Client: The target is a bacterial TipAS antibiotic-recognition domain-containing protein: MNEEILNKGYSASLEFGENFHKPIIDIVAELYPYIPDDEKNSIADYIGQTRDAIENFFYDKYDYKNEKANKELQHQGKQWIEKKYCWMNSENINRAAVQGMYYAWHS

The starting minibinder is: MSRKEKAQRRTVRQGVRRLRRAFEKVGGRVMQLPGGKREKLEQLAAAREEAEKKLAEKASKASEDEDELDAIEDEAVEELEEKLDEIVNQ

Structure prediction before any mutation:
């Protein structure tokens, strides 16, 4: 899969506002209308799986009783994301970790 | 936070994620339709939002019993899947 497409689609899938209530396939189709439909579906599915996996990482490790561990968790999460998703640029890694911590805390 | 509250929040978190996955899957089906995509996508979003509110409400009234909470989560997902399917096929 093309890394530029993955990074742009993933970034848009994390946005609040207009994109917040759109299925990822709608976002991918708006950004890259000219690619084949089966490719749009594959990309959207992979981005969704990536978003879910990262959110799960922070949910599973967040411990409201252990502030010290939580202070380290964002850094550890960024390292984990970077190793698992080598295509992800630094802006998206940072954004994914910040949102992951936010959702784990508010959930 | 009490054990009951932790169990309820875990159920809502898990359920919300499953509801979102159902929403994404059906969104793909809507994108393949010849027309009416925008209206149907808005209806999917509204259905998902309502399902999340209903899940949170039911979970907040439930006991810490895993079977009760699992049933609430499963019913929420099944109900949303039925509503989403209806929207796609209308």
């Amino acid at each position: 899969m093309n890394e530029e497409i993955l990074n742009k689609g993933y970034s848009a899938s994390l946005e609040f506002g207009e994109n917040f209530h759109k299925p990822i396939i709608d976002i991918v189709a708006e950004l890259y209308p000219y690619i084949p439909d089966d490719e749009k579906n594959s990309i959207a599915d992979y981005i969704g799986q990536t978003r879910d996996a990262i959110e799960n990482f922070f949910y599973d490790k967040y411990d409201y009783k252990n502030e010290k561990a939580n202070k380290e968790l964002q850094h550890q999460g960024k390292q984990w994301i970077e190793k698992k998703y080598c295509w992800m640029n630094s802006e998206n890694i940072n954004r994914a970790a910040v949102q992951g911590m936010y959702y784990a805390w508010h959930s | 936070m009490s054990r009951k509250e932790k169990a309820q929040r875990r159920t809502v978190r898990q359920g919300v994620r499953r509801l979102r996955r159902a929403f994404e899957k059906v969104g793909g089906r809507v994108m393949q339709l010849p027309g009416g995509k925008r209206e149907k996508l808005e209806q999917l979003a509204a259905a998902r939002e309502e399902a999340e509110k209903k899940l949170a409400e039911k979970a907040s009234k439930a006991s810490e019993d895993e079977d009760e909470l699992d049933a609430i989560e499963d019913e929420a997902v099944e109900e949303l899947e039925e509503k989403l399917d209806e929207i796609v096929n209308q």

Consultant: Every structure and binding outcome here is a computed prediction, with no measurement behind it.

Client: The first trial makes the binder edits Arg9→His, Glu24→Ala and Met31→Trp. On the target, Arg9 hydrogen-bonds to Ser107, Glu24 meets Pro23, Ile24 and Arg51, and Met31 lies against Ile25 and Asp26. What happens?

Consultant: The variant is predicted to bind worse than the start, which remains the reference. It has no reliable placement on the target, so contacts cannot explain the loss.

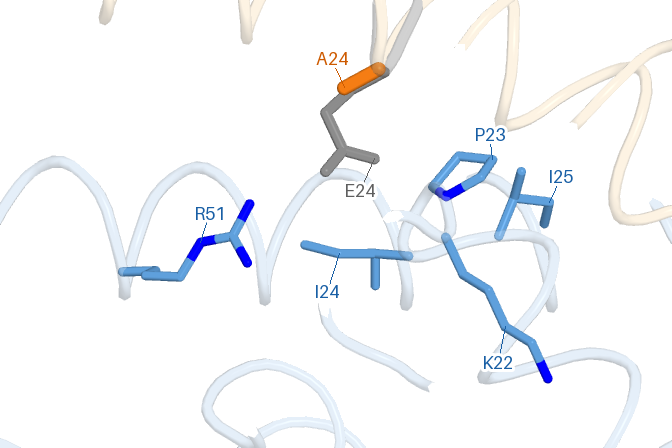
Glu24→Ala overlaid on the reference pose, with the old side chain gray, the new one orange, and target residues including Pro23, Ile24 and Arg51 blue. Here and below, any dashes link polar atoms that lie close in one sampled model; the text counts only contacts that most of the models share.

Client: What about Arg20→Tyr, Met31→Arg and Arg38→Tyr? Arg20 forms salt bridges with target Asp52 and Glu55, Arg38 with Asp26 and Glu30, and Met31 covers target Ile25.

Consultant: Predicted binding is reduced. The pose is uncertain, but tyrosines cannot supply the positive charge those acidic target residues may favor.

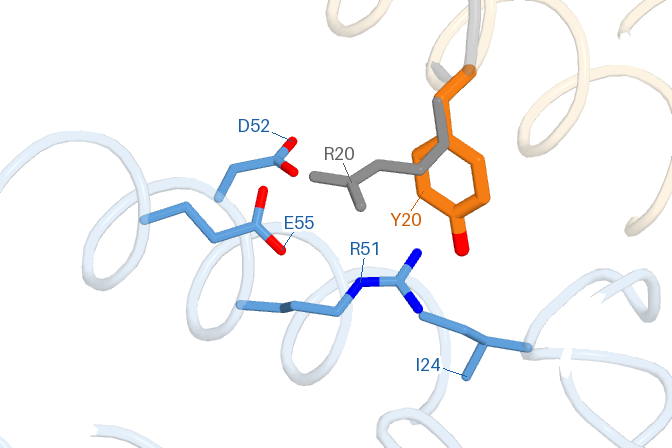
Arg20→Tyr overlaid on the reference pose, near target Arg51, Asp52 and Glu55.

Client: And Arg10→Lys with Gly28→Arg? Both sit on the binder's first helix, where Arg10 has no lasting partner and Gly28 only grazes target Ile25.

Consultant: This scores far above the start and becomes the reference. Arg28 rests against target Ile25 and Asn41 and forms a salt bridge with Asp45, though binder Phe23 leaves target His21. Since Lys10 still lacks a steady contact, filling the space at position 28 is the likelier cause.

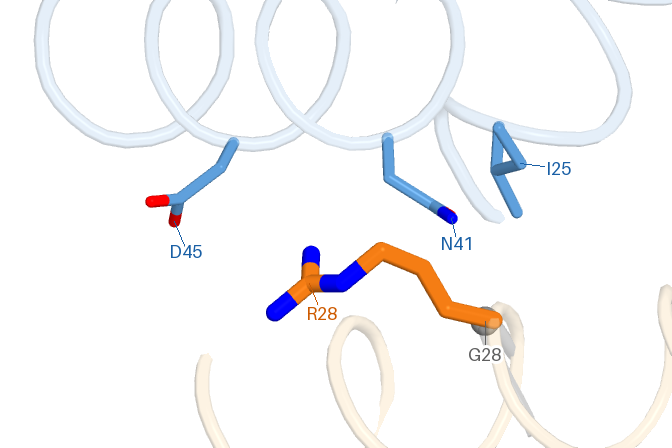
Gly28→Arg with target Ile25, Asn41 and Asp45.

Client: On the second helix, Arg38 now just brushes target Asp26, while Leu41 sits against Pro23 and Asp26. How do Arg38→Tyr and Leu41→Tyr fare?

Consultant: Predicted binding falls sharply, and no dependable pose emerges. An aromatic ring may be too bulky at position 41, though either edit could be responsible.

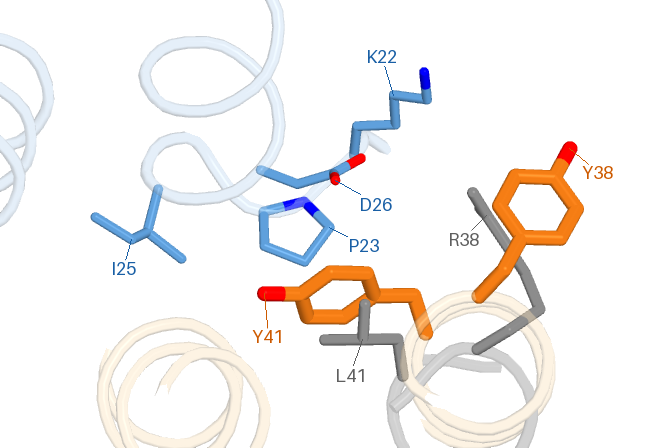
Leu41→Tyr and Arg38→Tyr with target Lys22, Pro23 and Asp26.

Client: Next come Glu24→Ser and Met31→Ile. Glu24 engages the target's Ile24 backbone and Arg51, and Met31 touches its Ile25 and Asp26.

Consultant: The pair is predicted to bind far worse, with no settled placement. Isoleucine branches close to the backbone and might fit poorly where flexible methionine lies, but its effect cannot be separated from serine's.

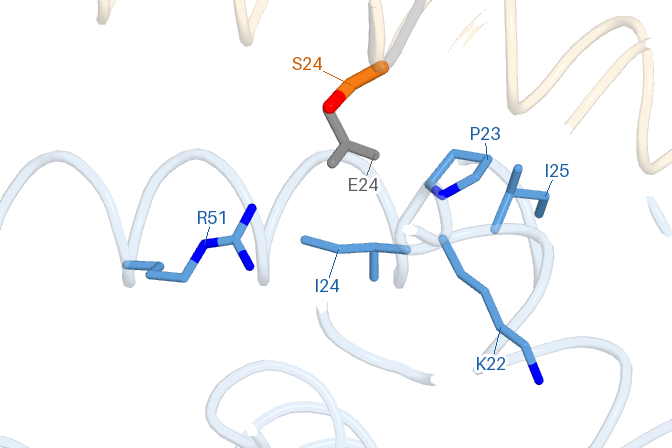
Glu24→Ser overlaid on the reference pose, near target Pro23, Ile24 and Arg51.

Client: What of Arg13→Phe, Arg17→Gln and Arg28→Gln? On the target, Arg13 touches Tyr59, Arg17 touches Asn56, and Arg28 pairs with Asp45.

Consultant: Predicted binding is improved, and this becomes the reference. Phe13 nestles against target Glu55, Tyr59 and Ser107. Gln17 hydrogen-bonds to target Glu55 and Asn56, and Gln28 keeps its packing while hydrogen-bonding to Asp45. Binder Lys6 and Lys10 now rest on target Tyr64 and Tyr59 respectively, while Glu24 loses its salt bridge. Broader aromatic packing and new hydrogen bonds plausibly help, but no edit is isolated.

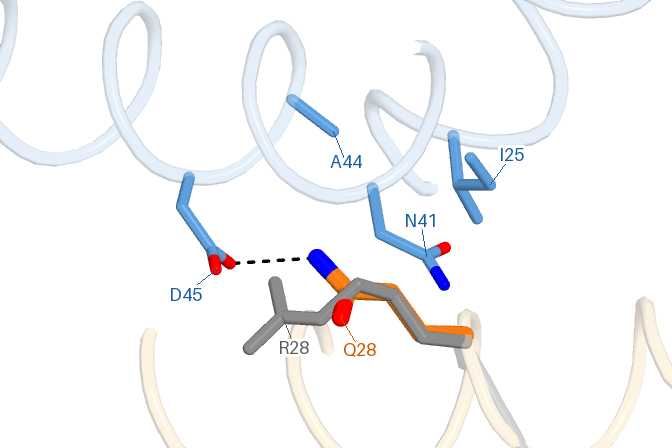
Arg28→Gln with target Ile25, Asn41, Ala44 and Asp45.

Client: Consider Lys6→Val, Gln17→His and Gly27→Leu. Lys6 hydrogen-bonds to target Tyr64, Gln17 to Glu55 and Asn56, and Gly27 skims target Pro23 and Ile25.

Consultant: That scores far below the reference and lacks a trustworthy pose. Hydrogen bonds may be lost, or leucine may crowd a spot where glycine lets the helix approach closely.

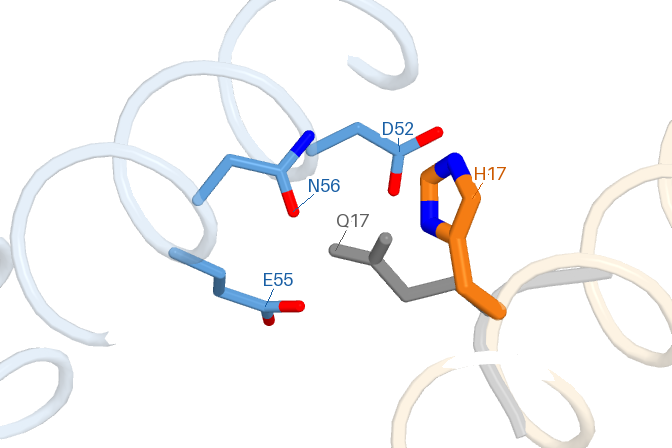
Gln17→His overlaid on the reference pose, near target Asp52, Glu55 and Asn56.

Client: How about Lys10→Val and Met31→Leu? Lys10 leans on target Tyr59, and Met31 on Ile25 and Asp26.

Consultant: Predicted binding is greatly reduced. Leu31 keeps methionine's partners, but Val10 hardly reaches target Tyr59, and Lys6 stops packing against target Tyr64. Looser contact with these tyrosines may outweigh the return of Glu24's salt bridge.

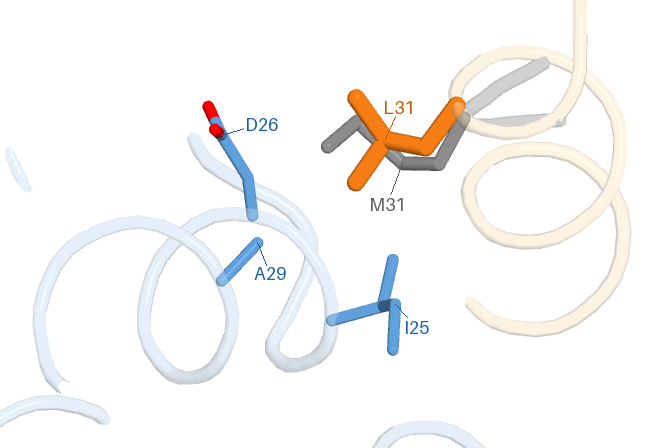
Met31→Leu with target Ile25, Asp26 and Ala29.

Client: And Met1→Leu, Phe23→Ser and Glu24→Leu? On the target, Met1 contacts Tyr64, Phe23 covers Lys22 and Pro23, and Glu24 hydrogen-bonds to the Ile24 backbone.

Consultant: This variant is predicted to bind much worse. Its placement is unresolved, though serine presumably cannot cover the target loop as a ring does.

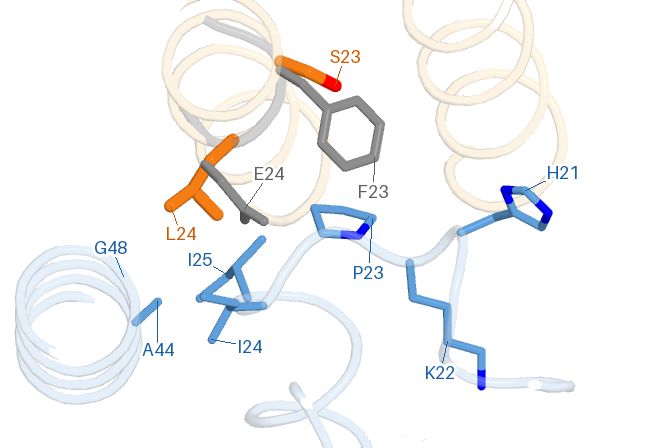
Glu24→Leu and Phe23→Ser overlaid on the reference pose, near target Lys22, Pro23 and Ile24.

Client: Now Lys6→Tyr, Arg20→Tyr and Gly27→Tyr. Lys6 meets target Tyr64, Arg20 bridges to Asp52 and Glu55, and Gly27 lies close to target Pro23.

Consultant: The result scores far below the reference, again without a clear pose. Lost salt bridges and crowding at position 27 are both plausible, and both echo earlier trials.

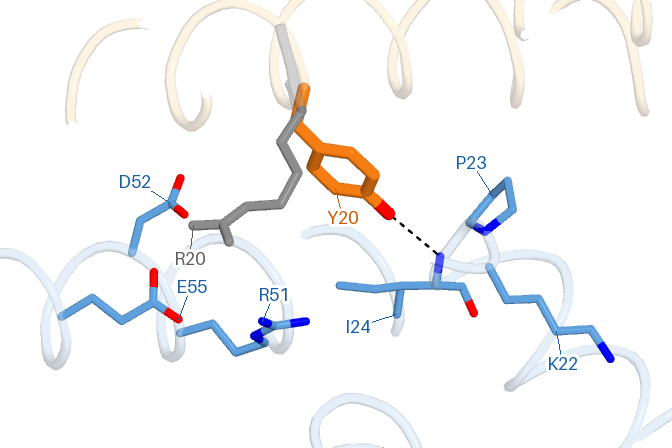
Arg20→Tyr with target Arg51, Asp52 and Glu55.

Client: What follows from Glu24→Gly and Glu49→Leu? Glu24 sits against target Pro23 and Ile24, while Glu49, on the second helix, grazes target His21.

Consultant: Predicted binding is essentially unchanged, so the reference stays. Gly24 only brushes target Pro23, and Leu49 brushes Phe20 and His21. Binder Arg48 gains a hydrogen bond to the target's Phe20 backbone, and Arg20 packs against target Arg51. Glu24 seems dispensable here, perhaps because these contacts compensate.

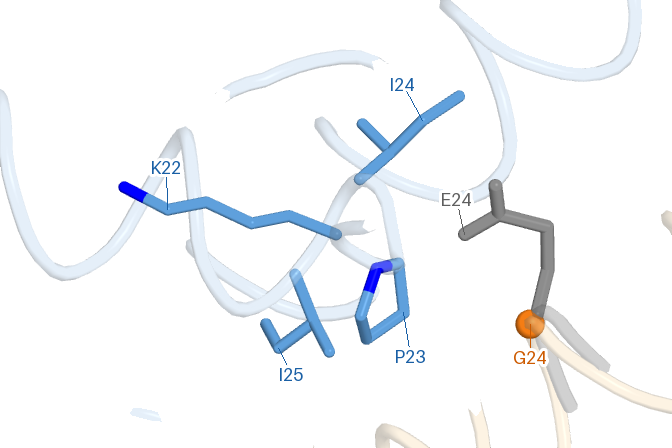
Glu24→Gly with target Lys22, Pro23, Ile24 and Ile25.

Client: Then Gln28→Phe and Gln32→Ile? Gln28 contacts target Ile25, Asn41 and Asp45, and Gln32 lightly meets Asp37 and Asn41.

Consultant: They score about level with the reference and are not kept. Phe28 retains only target Ile25, Ile32 skims Asp37, and Met31 shifts toward target Ala29 and Asp37. Nonpolar packing may offset the lost hydrogen bond and the packing that binder Lys6 and Lys10 give up.

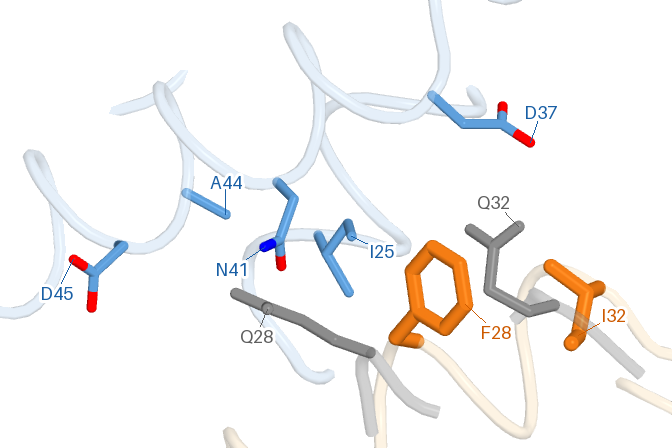
Gln28→Phe and Gln32→Ile with target Ile25, Asp37, Asn41 and Asp45.

Client: How do Met1→Gln, Phe23→Tyr and Gln32→Gly compare? Met1 holds target Tyr64, Phe23 lies over Lys22 and Pro23, and Gln32 makes only glancing contact.

Consultant: The variant is predicted to bind about as well, leaving the reference in place. Gln1 scarcely reaches target Tyr64, and Gly32 has no steady partner. Tyr23 keeps the ring's packing and hydrogen-bonds to the target's His21 backbone, while binder Lys25 pairs with target Asp45. Gains and losses appear to cancel.

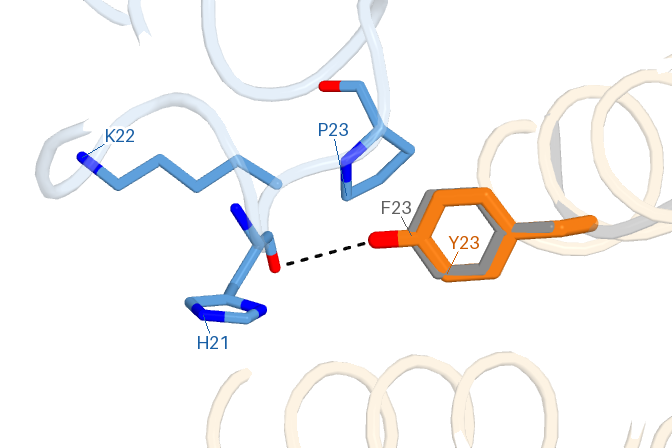
Phe23→Tyr with target His21, Lys22 and Pro23.

Client: Take Arg9→Val, Phe23→Trp and Leu41→Phe. Arg9 hydrogen-bonds to the target's Ser107 backbone, and Phe23 and Leu41 both touch its Pro23.

Consultant: Predicted binding drops steeply, and the binder cannot be placed reliably. Valine's side chain cannot make that hydrogen bond, and larger rings may compete for room around target Pro23.

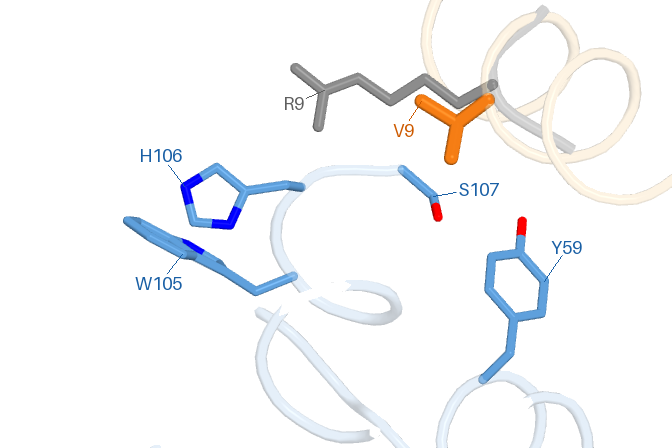
Arg9→Val overlaid on the reference pose, near target Tyr59, His106 and Ser107.

Client: What about Lys10→Arg, Phe23→Tyr and Glu24→Asp? On the target, Lys10 touches Tyr59, Phe23 touches Lys22 and Pro23, and Glu24 touches Pro23 and Ile24.

Consultant: Predicted binding holds about steady, and the reference stands. Arg10 still meets target Tyr59, Tyr23 adds hydrogen bonds to the target backbone at His21 and Lys22, and Asp24 keeps the Ile24 hydrogen bond while pairing with target Arg51. These conservative edits probably preserve the existing fit.

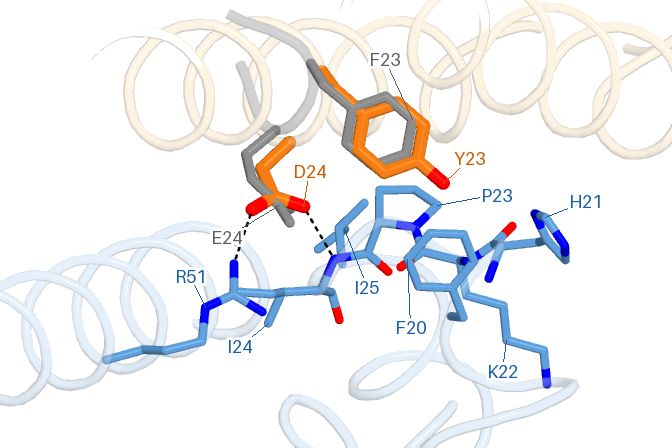
Glu24→Asp and Phe23→Tyr with target His21, Lys22, Ile24 and Arg51.

Client: And Phe13→Trp, Met31→Ser and Leu41→Lys? Phe13 rests on target Glu55, Tyr59 and Ser107, Met31 on Ile25 and Asp26, and Leu41 on Pro23 and Asp26.

Consultant: This roughly ties with the reference and is not carried forward. Trp13 adds packing with target Tyr103 and a hydrogen bond to Asn56, Ser31 keeps only Ile25, and Lys41 forms a salt bridge with target Asp26. The additions may balance reduced packing elsewhere.

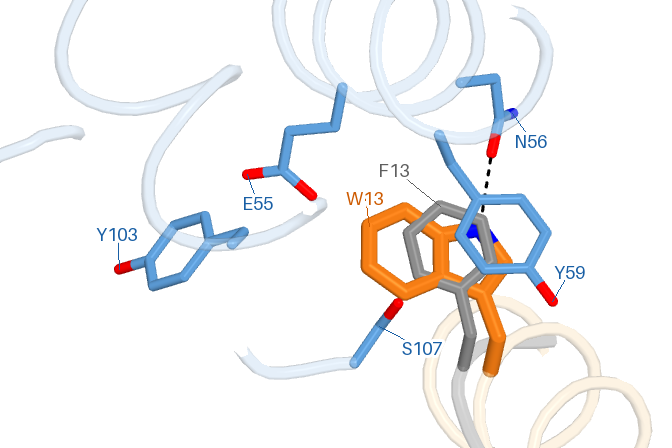
Phe13→Trp with target Glu55, Asn56, Tyr59, Tyr103 and Ser107.

Client: Next are Arg9→Thr, Phe13→Thr and Met31→Lys, replacing residues that contact target Ser107, Tyr59 and Ile25, respectively.

Consultant: Together they are predicted to bind far worse, with no convincing pose. The threonines may be too short to span the gaps that arginine and phenylalanine fill.

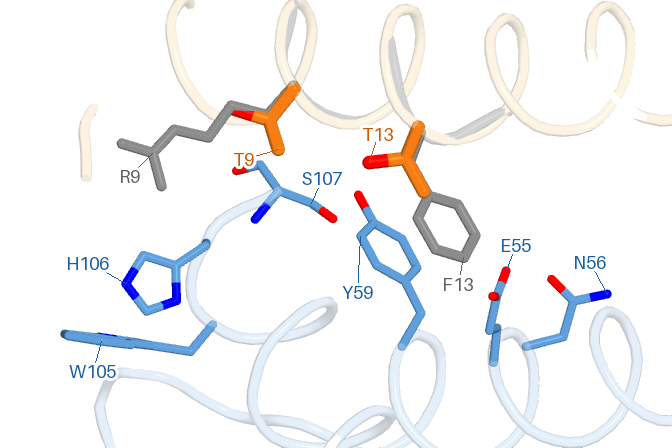
Phe13→Thr and Arg9→Thr overlaid on the reference pose, near target Glu55, Tyr59 and Ser107.

Client: What of Met1→Phe, Arg9→Asn and Phe13→Leu? Met1 contacts target Tyr64, Arg9 hydrogen-bonds to Ser107, and Phe13 spans target Glu55, Tyr59 and Ser107.

Consultant: It scores far below the reference. Phe1 reaches target Tyr64 and Trp105, but Asn9 touches Ser107 without the hydrogen bond, and Leu13 keeps only target Tyr59. The extra packing at the binder's tip apparently cannot repay those losses.

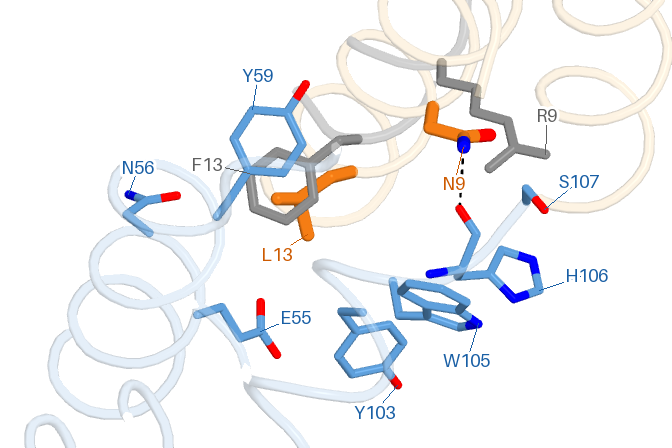
Phe13→Leu and Arg9→Asn with target Glu55, Tyr59 and Ser107.

Client: Which design is best overall?

Consultant: The reference from the sixth trial, carrying Arg10→Lys, Arg13→Phe, Arg17→Gln and Gly28→Gln. It has a confidently modelled interface and is predicted to bind far better than the start: MSRKEKAQRKTVFQGVQRLRRAFEKVGQRVMQLPGGKREKLEQLAAAREEAEKKLAEKASKASEDEDELDAIEDEAVEELEEKLDEIVNQ

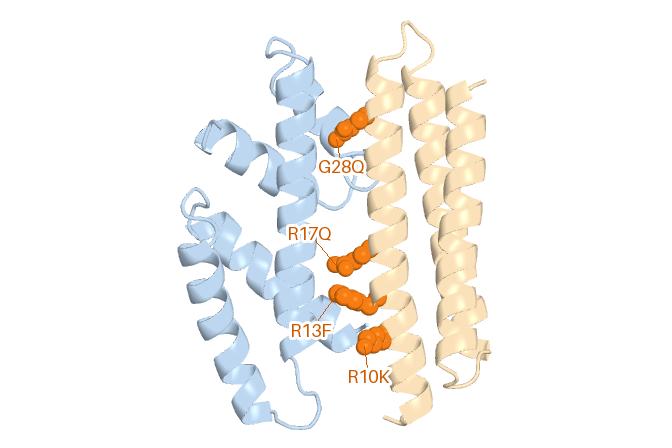
The whole final complex, with the target pale blue, the binder pale orange, and side chains that differ from the start as orange spheres.

Client: So what does this target want from a binder?

Consultant: The predictions favor a long first helix that mixes packing with polar contacts. That means an aromatic ring at binder position 13 against target Tyr59, glutamine at 17 for target Glu55 and Asn56, and phenylalanine or tyrosine at 23 over target Pro23. Position 28 seems to need a side chain that reaches target Ile25, but no charge. The leading designs also keep Arg9 for target Ser107, lysine or arginine at 10, and Arg20 for target Asp52 and Glu55. Position 24 can be glutamate, aspartate or even glycine in some combinations.

Because edits come in groups, the cautions are inferences. The predictions disfavor shortening Arg9, removing rings at 13 or 23, and placing tyrosine at 20, bulk at 27 or aromatics at 41. Methionine is the safest choice at 31, where serine is the only replacement tried that appears in a variant with undiminished predicted binding.